Designing a minibinder against a YlbF family regulator

This site poses a problem of mixed chemistry. Its largely helical surface sets aromatic and aliphatic side chains among acids, amides and arginines, so a binder has to cover greasy patches without stranding the polar groups beside them. The target is a YlbF family regulator from Eubacterium cellulosolvens, possibly a single domain of it, and the binder is a helical protein of 69 residues. All structures and binding effects described here are computed, and none is measured.

Target sequence: MDEVTVKLQELINAMKKSEDYVRYRELEAKLNNDPEMRQRIDQYRQRVFDMQQADRDLFEETDYVLHEFNTLLTEQTASDFLDAEGAVCRMIQRVVDAINREVDVKIPRV

Starting binder sequence: GLRELLREAIETAEKTPDSKQIRAILKLLKKVLKEAEENEDDGDIQLQLKIKLAIRVLNYWMMKEIRNQ

The predicted pose of the binder on its target:
Amino acid sequence: MDEVTVKLQELINAMKKSEDYVRYRELEAKLNNDPEMRQRIDQYRQRVFDMQQADRDLFEETDYVLHEFNTLLTEQTASDFLDAEGAVCRMIQRVVDAINREVDVKIPRV
Amino acid sequence: GLRELLREAIETAEKTPDSKQIRAILKLLKKVLKEAEENEDDGDIQLQLKIKLAIRVLNYWMMKEIRNQ
């Protein structure tokens, strides 16, 4: 196993031990014990993901989504889970950005 | 105000697929969210949820880009 692979595994382990990731996993486990809430969260997450392809403008679309999911988004467990998801996403983005910025290879795009 | 900044940030993100520019918009939206949280009343709560949703949309766009690389 080369040195890059060794250090990558150490980084991955550090990310999994981070406060943000541990909290995300704890909240995910809590939701596994509440399948109705988990289903509503997954519907919301899918709806948010699909907003990339919405025909109406994004600013207006957020109002429709908020109206549809308002009760869910004010529920503490759902709010905490979605916030924790965001923190993990930001951590991954920071790592990927740092790698791409510091170990730069220009690759043609399709 | 904060609503106008939010509108401009969202409209810019919609037009901009470049991940570097979207990251700058995410940084702005987090600042807008922090300011909204410091001004707590009922109107600000709905604004906070809208800002969080916008951030979440952009996070999902960024995560999709990471997976497709």
């Amino acid at each position: 196993m080369d040195e890059v692979t060794v250090k990558l595994q150490e980084l991955i382990n550090a990310m999994k031990k981070s406060e943000d990731y541990v909290r995300y996993r704890e909240l995910e486990a809590k939701l596994n014990n509440d399948p109705e809430m988990r289903q509503r969260i997954d519907q919301y997450r899918q709806r948010v993901f699909d907003m990339q392809q919405a025909d109406r403008d994004l600013f207006e679309e957020t109002d429709y989504v908020l109206h549809e999911f308002n009760t869910l988004l004010t529920e503490q467990t759902a709010s905490d889970f979605l916030d924790a998801e965001g923190a993990v996403c930001r951590m991954i983005q920071r790592v990927v950005d740092a790698i791409n910025r510091e170990v730069d290879v220009k690759i043609p795009r399709v | 105000g904060l609503r106008e900044l939010l509108r401009e940030a969202i409209e810019t993100a919609e037009k901009t697929p470049d991940s570097k520019q979207i990251r700058a918009i995410l940084k702005l939206l987090k600042k807008v969210l922090k300011e909204a949280e410091e001004n707590e009343d009922d109107g600000d709560i709905q604004l906070q949820l809208k800002i969080k949703l916008a951030i979440r949309v952009l996070n999902y766009w960024m995560m999709k880009e990471i997976r497709n690389q």

Mutations are always in the binder. Each variant is built on and compared with the working design, the best so far, which at first is the starting binder.

Variant 1. What does R23K do in helix 2? Prediction: Computed binding is about the same. Lysine keeps arginine's packing and salt bridge with target Asp97, so either cation seems to serve. The working design keeps Arg23.

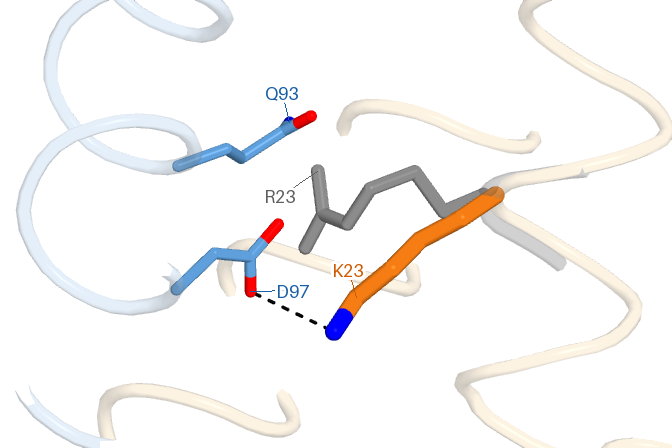
R23K near target Gln93 and Asp97, with the old side chain gray, the new one orange and target residues blue. Throughout, dashed lines are the polar contacts of just the one model drawn; the text follows the consensus of the predictions, so the two can differ.

Variant 2. How do K64R and I66V fare together in helix 3? Prediction: The pair is computed to be unfavorable and is dropped. Arg64 lies against target Phe49, as lysine does. The shorter Val66 still meets target Val96 but no longer reaches Gln93. That lost packing may matter, though neither mutation is tested alone.

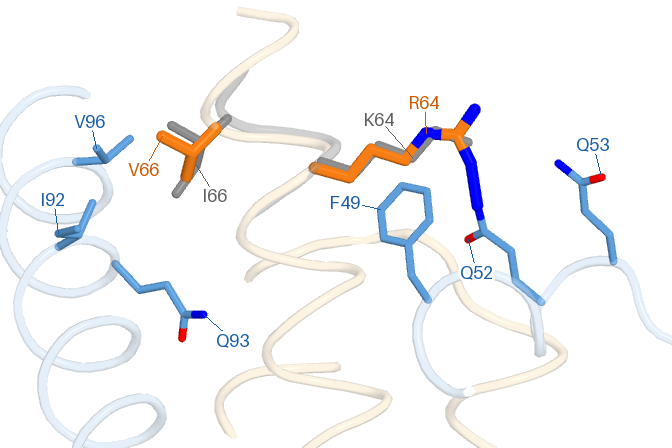
K64R and I66V near target Phe49, Gln93 and Val96.

Variant 3. What follows from L49T with M63E, both in helix 3? Prediction: This variant is predicted to bind more weakly and is set aside. Binder residue 49 shifts from target Leu73 to Leu66. Binder Glu63 gives up methionine's packing on target Cys89 and Ile92, only grazing Gln93. Both mutations make hydrophobic positions polar, so either could be responsible.

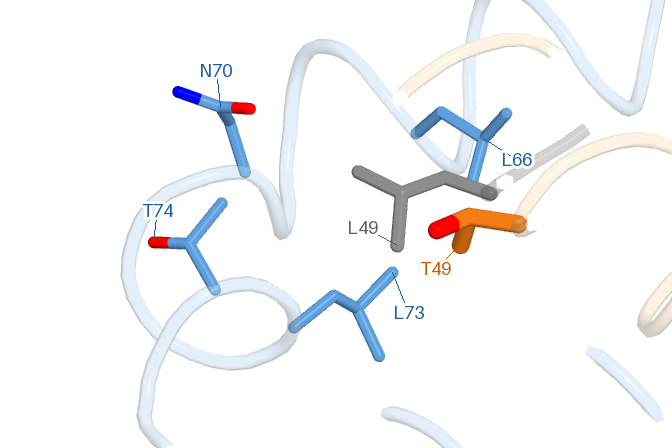
L49T near target Leu66 and Leu73.

Variant 4. Does K52R in helix 3 change anything? Prediction: It is computed to be unfavorable, so Lys52 stays. Both side chains form a salt bridge with target Asp83, and the contacts leave the difference unexplained.

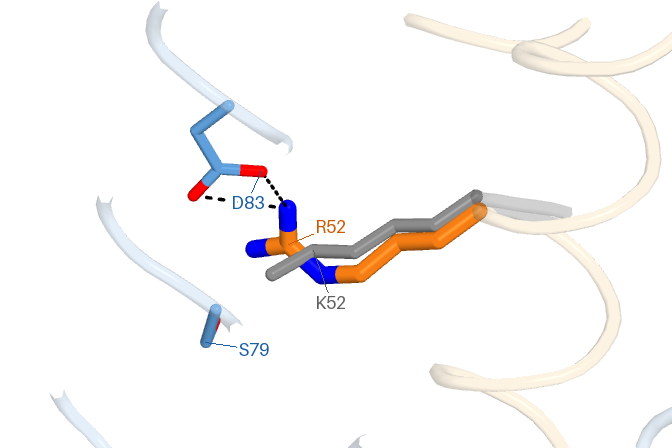
K52R near target Ser79 and Asp83.

Variant 5. What does M63E do alone? Prediction: The binder is predicted to bind more weakly, and Met63 is retained. Methionine rests on target Cys89 and Ile92, whereas glutamate finds no lasting partner. Binder Arg56 also leaves target Tyr44 for a salt bridge with Glu85. A carboxylate, which prefers water, probably cannot replace methionine on this nonpolar patch.

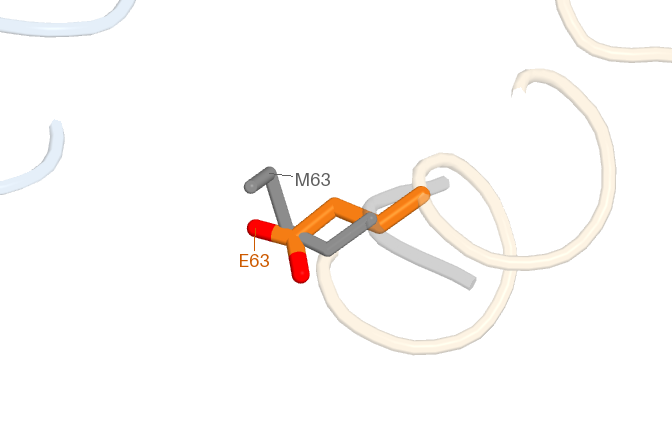
M63E, with the old binder overlaid on the new pose and no target residue near enough to draw.

Variant 6. How does I10L fare in helix 1? Prediction: It is predicted to bind more tightly and becomes the working design. Leucine covers target Leu58 and Phe59, as isoleucine does, and binder Arg3 gains a salt bridge with target Asp63. That bridge also appears in the unfavorable M63E variants, so a better fit from leucine's different branching may be the likelier explanation.

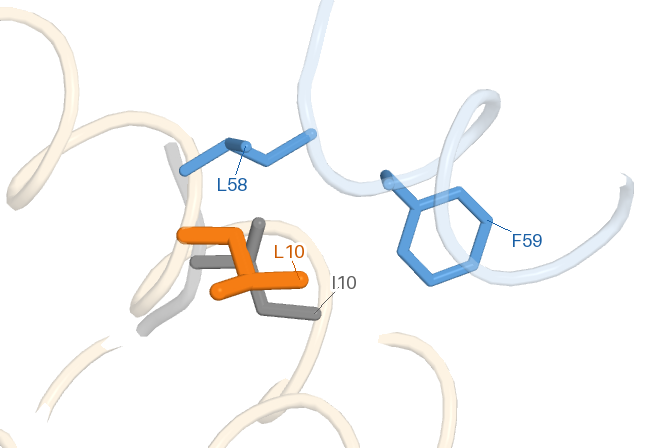
I10L beside target Leu58 and Phe59.

Variant 7. What happens with L6F in helix 1? Prediction: The mutation is computed to be unfavorable and is not kept. Phenylalanine packs against target Phe59, as leucine does. However, binder Arg3 loses target Phe59 and Asp63, and binder Lys50 loses its hydrogen bond to the Phe59 backbone. The larger ring may disturb its neighbors.

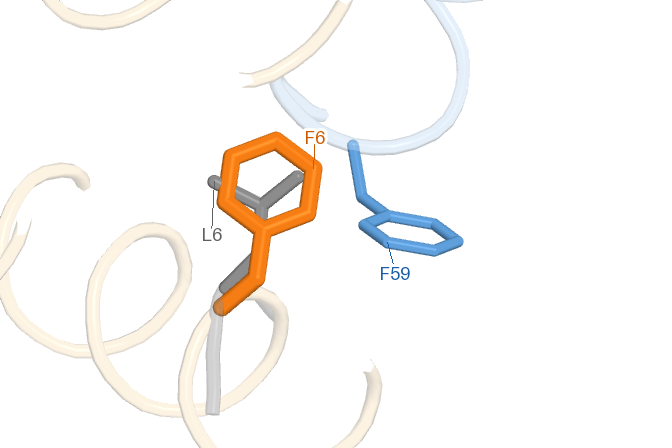
L6F beside target Phe59.

Variant 8. What is the effect of I66M in helix 3? Prediction: Computed binding hardly changes, and Ile66 stays. Methionine reaches both target Gln93 and Val96, as isoleucine does, which suggests some freedom of shape here. Binder Arg3 loses its salt bridge at no evident cost.

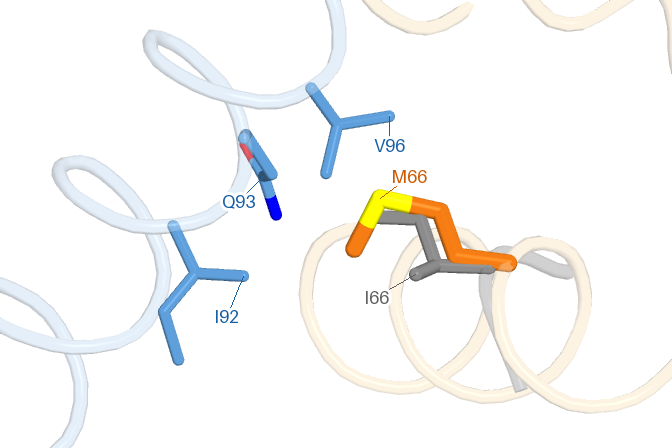
I66M near target Ile92, Gln93 and Val96.

Variant 9. How does L10Y in helix 1 combine with R23V in helix 2? Prediction: Together they are computed to be unfavorable, and both are discarded. Tyr10 keeps target Leu58 and hydrogen bonds to Thr62, but abandons Phe59. Val23 has no charge and loses target Asp97. The new hydrogen bond apparently fails to offset these losses, whose separate effects are unknown.

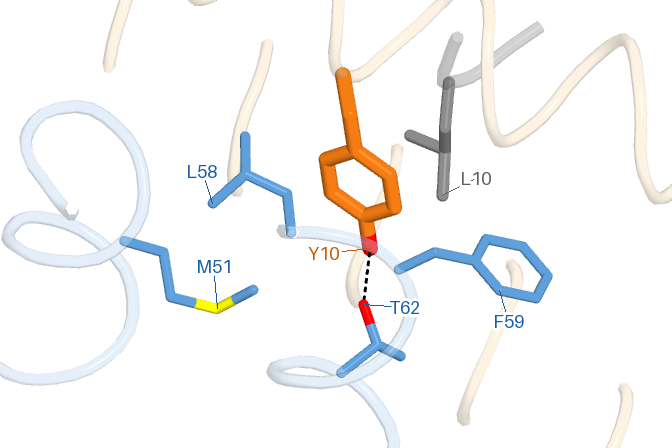
L10Y near target Leu58, Phe59 and Thr62.

Variant 10. What does R23Q do in helix 2? Prediction: The computed effect is roughly neutral, and Arg23 remains. Uncharged glutamine only brushes target Asp97, so arginine's salt bridge seems to contribute little. Water may compete well for this charge pair.

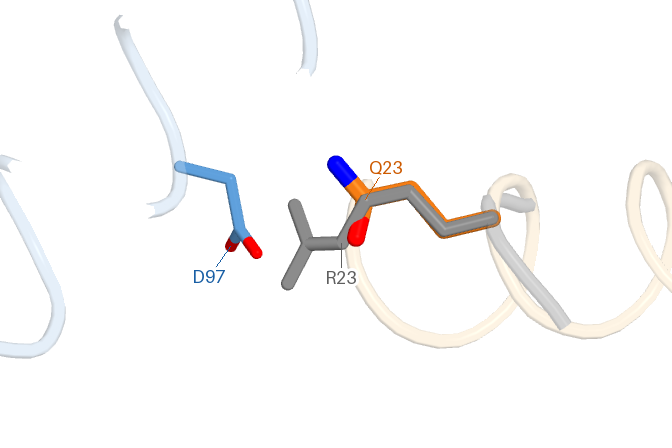
R23Q near target Asp97.

Variant 11. How does K64T fare in helix 3? Prediction: Predicted binding stays about level, so the working design is unchanged. Lysine's long chain lies on target Phe49, while threonine instead hydrogen bonds to target Gln52. One interaction may compensate for the other, or neither may matter much.

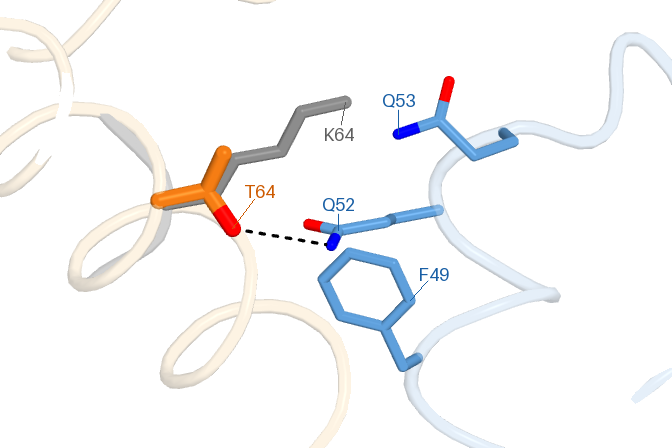
K64T near target Phe49 and Gln52.

Variant 12. What comes of R3Q in helix 1 with V57Y in helix 3? Prediction: The pair is computed to make little difference and is not carried forward. Gln3 stays on target Phe59 but loses the salt bridge to Asp63. Tyr57 keeps valine's contacts with target Val48 and Met51 and adds Gln52 and Leu58. Binder Lys50 loses its hydrogen bonds to target Phe59 and Thr62, so gains and losses may cancel.

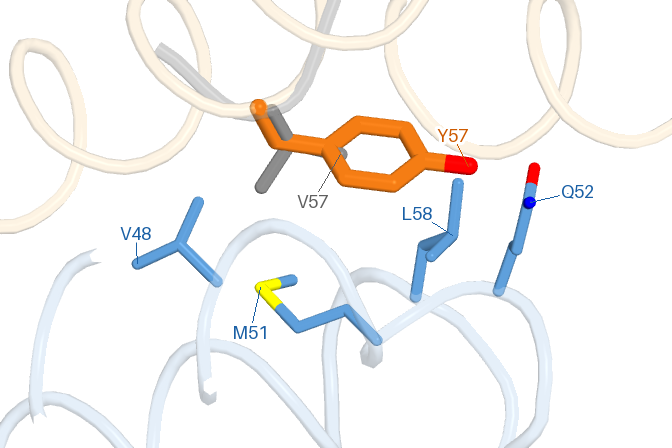
V57Y near target Val48, Met51, Gln52 and Leu58.

Variant 13. What about R7I in helix 1 with R23H in helix 2? Prediction: The variant is predicted to bind more weakly and is dropped. Ile7 packs on target Phe59, as arginine does, while His23 loses the salt bridge and scarcely meets target Asp97. Since R23Q tolerates losing that bridge, suspicion falls on R7I or on histidine itself, but neither is isolated.

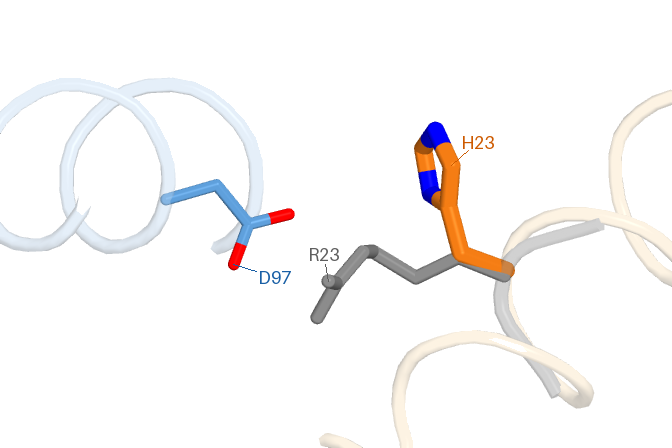
R23H near target Asp97.

Variant 14. How does R23Q in helix 2 fare alongside R67Q in helix 3? Prediction: Computed binding is much as before, and neither is adopted. Gln23 trades the salt bridge for glancing contact with target Gln93 and Asp97. Binder residue 67 has no stable target partner in either form. Both charges appear dispensable.

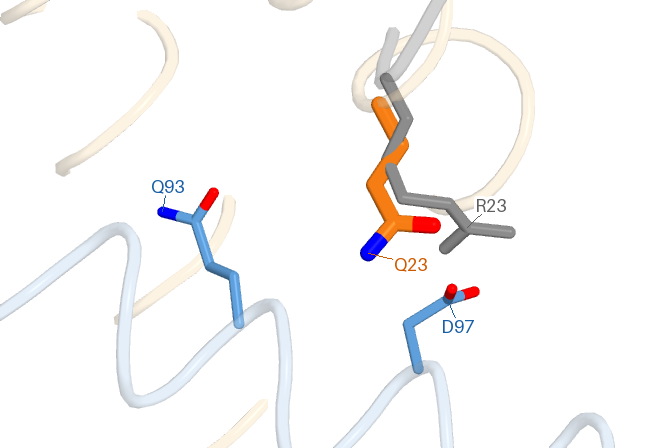
R23Q near target Gln93 and Asp97.

Variant 15. What does R56Y do in helix 3? Prediction: It is computed to be unfavorable, so Arg56 stays. Tyrosine preserves packing on target Tyr44, Val48 and Leu82, but hydrogen bonds to Glu85 instead of Tyr44. Binder Lys50 also loses target Thr62 and Leu66. A flexible cation may suit this spot, near target Asp83 and Glu85, better than a rigid ring.

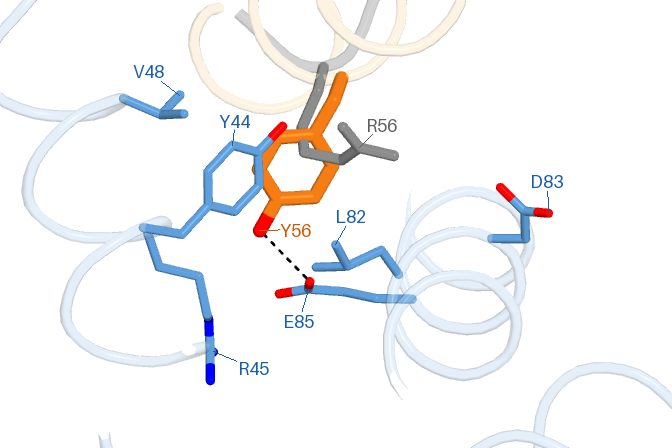
R56Y near target Tyr44, Val48, Leu82 and Glu85.

Variant 16. What is the effect of Q46D in helix 3? Prediction: Weaker binding is predicted, and Gln46 is kept. Glutamine hydrogen bonds to target Asn70, whereas aspartate loses that bond and just skims target Leu66. It is probably too short, and its charge may be unwelcome on an acidic target.

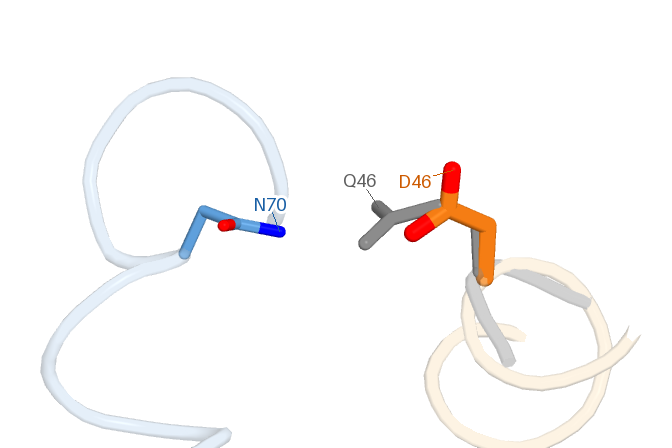
Q46D near target Asn70.

Variant 17. How do L5I in helix 1 and L53I in helix 3 fare together? Prediction: The pair is computed to be favorable, and both enter the working design. Binder residue 5 has no lasting target contact before or after. Ile53 keeps target Tyr44, Thr62, Val65 and Leu66, releases Val48, and adds Met51 and Leu73. A better fit in this largely hydrophobic pocket is plausible, but L5I could contribute through the binder's own fold.

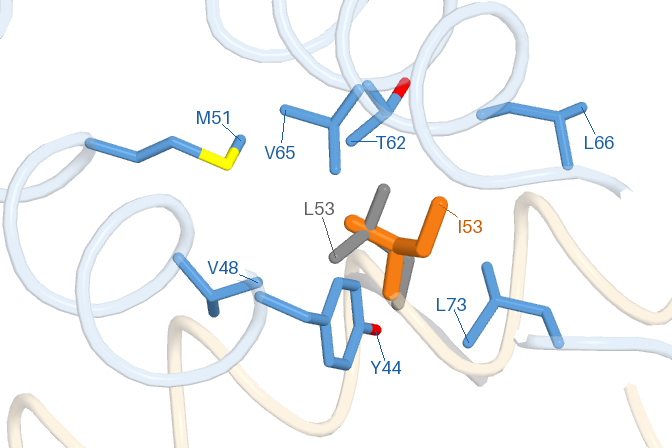
L53I among target Tyr44, Val48, Met51, Thr62, Val65, Leu66 and Leu73.

Variant 18. What does L6F in helix 1 do in this new background? Prediction: It is again predicted to bind more weakly, and Leu6 stays. Phe6 keeps leucine's contact with target Phe59, but binder Lys50 loses its packing there and its hydrogen bonds to the Phe59 backbone and Thr62. The repeated disturbance suggests that the ring crowds this area.

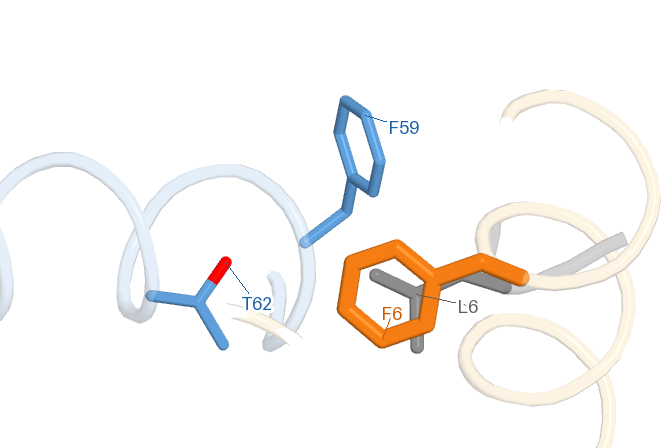
L6F near target Phe59 and Thr62.

The best design overall is variant 17, carrying L5I, I10L and L53I. It is predicted to bind far more tightly than the starting binder, and its interface is modelled with confidence.

Final binder sequence: GLREILREALETAEKTPDSKQIRAILKLLKKVLKEAEENEDDGDIQLQLKIKIAIRVLNYWMMKEIRNQ

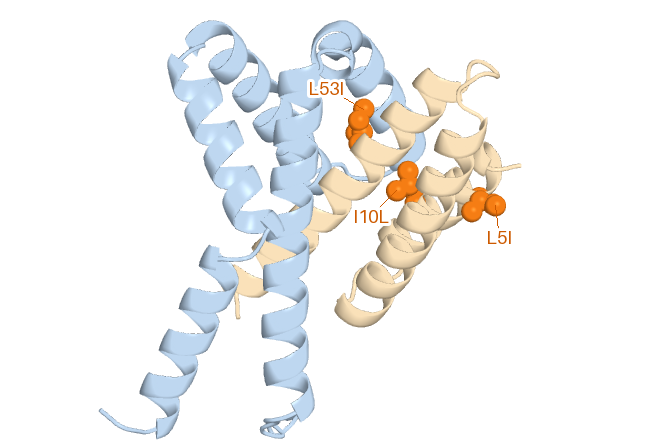
The whole final complex, with the target pale blue, the binder pale orange and side chains that differ from the start as orange spheres.

The predictions favor well-fitted aliphatic side chains over this target's hydrophobic patches. Binder Leu6 and Leu10 cover the patch formed by target Leu58 and Phe59, Ile53 occupies the pocket around target Tyr44 and Val65, and Met63 covers target Cys89 and Ile92. At binder position 66, isoleucine or methionine reaches target Gln93 and Val96.

Among polar residues, the predictions favor binder Gln46 facing target Asn70, Lys52 facing Asp83 and Arg56 facing Tyr44. Binder Lys50, bonded to target Phe59, Thr62 and Asp63, and binder Tyr60, bonded to target Arg45 and Glu85, also carry the modelled interface, though neither is mutated. Binder positions 23, 64 and 67 accept some uncharged polar replacements.

The changes to avoid, by these predictions, are phenylalanine at binder position 6, tyrosine at 56, arginine at 52, aspartate at 46 and glutamate at 63. The computed gains come with changes of shape among aliphatic residues, while added bulk or acidic charge brings none in these variants.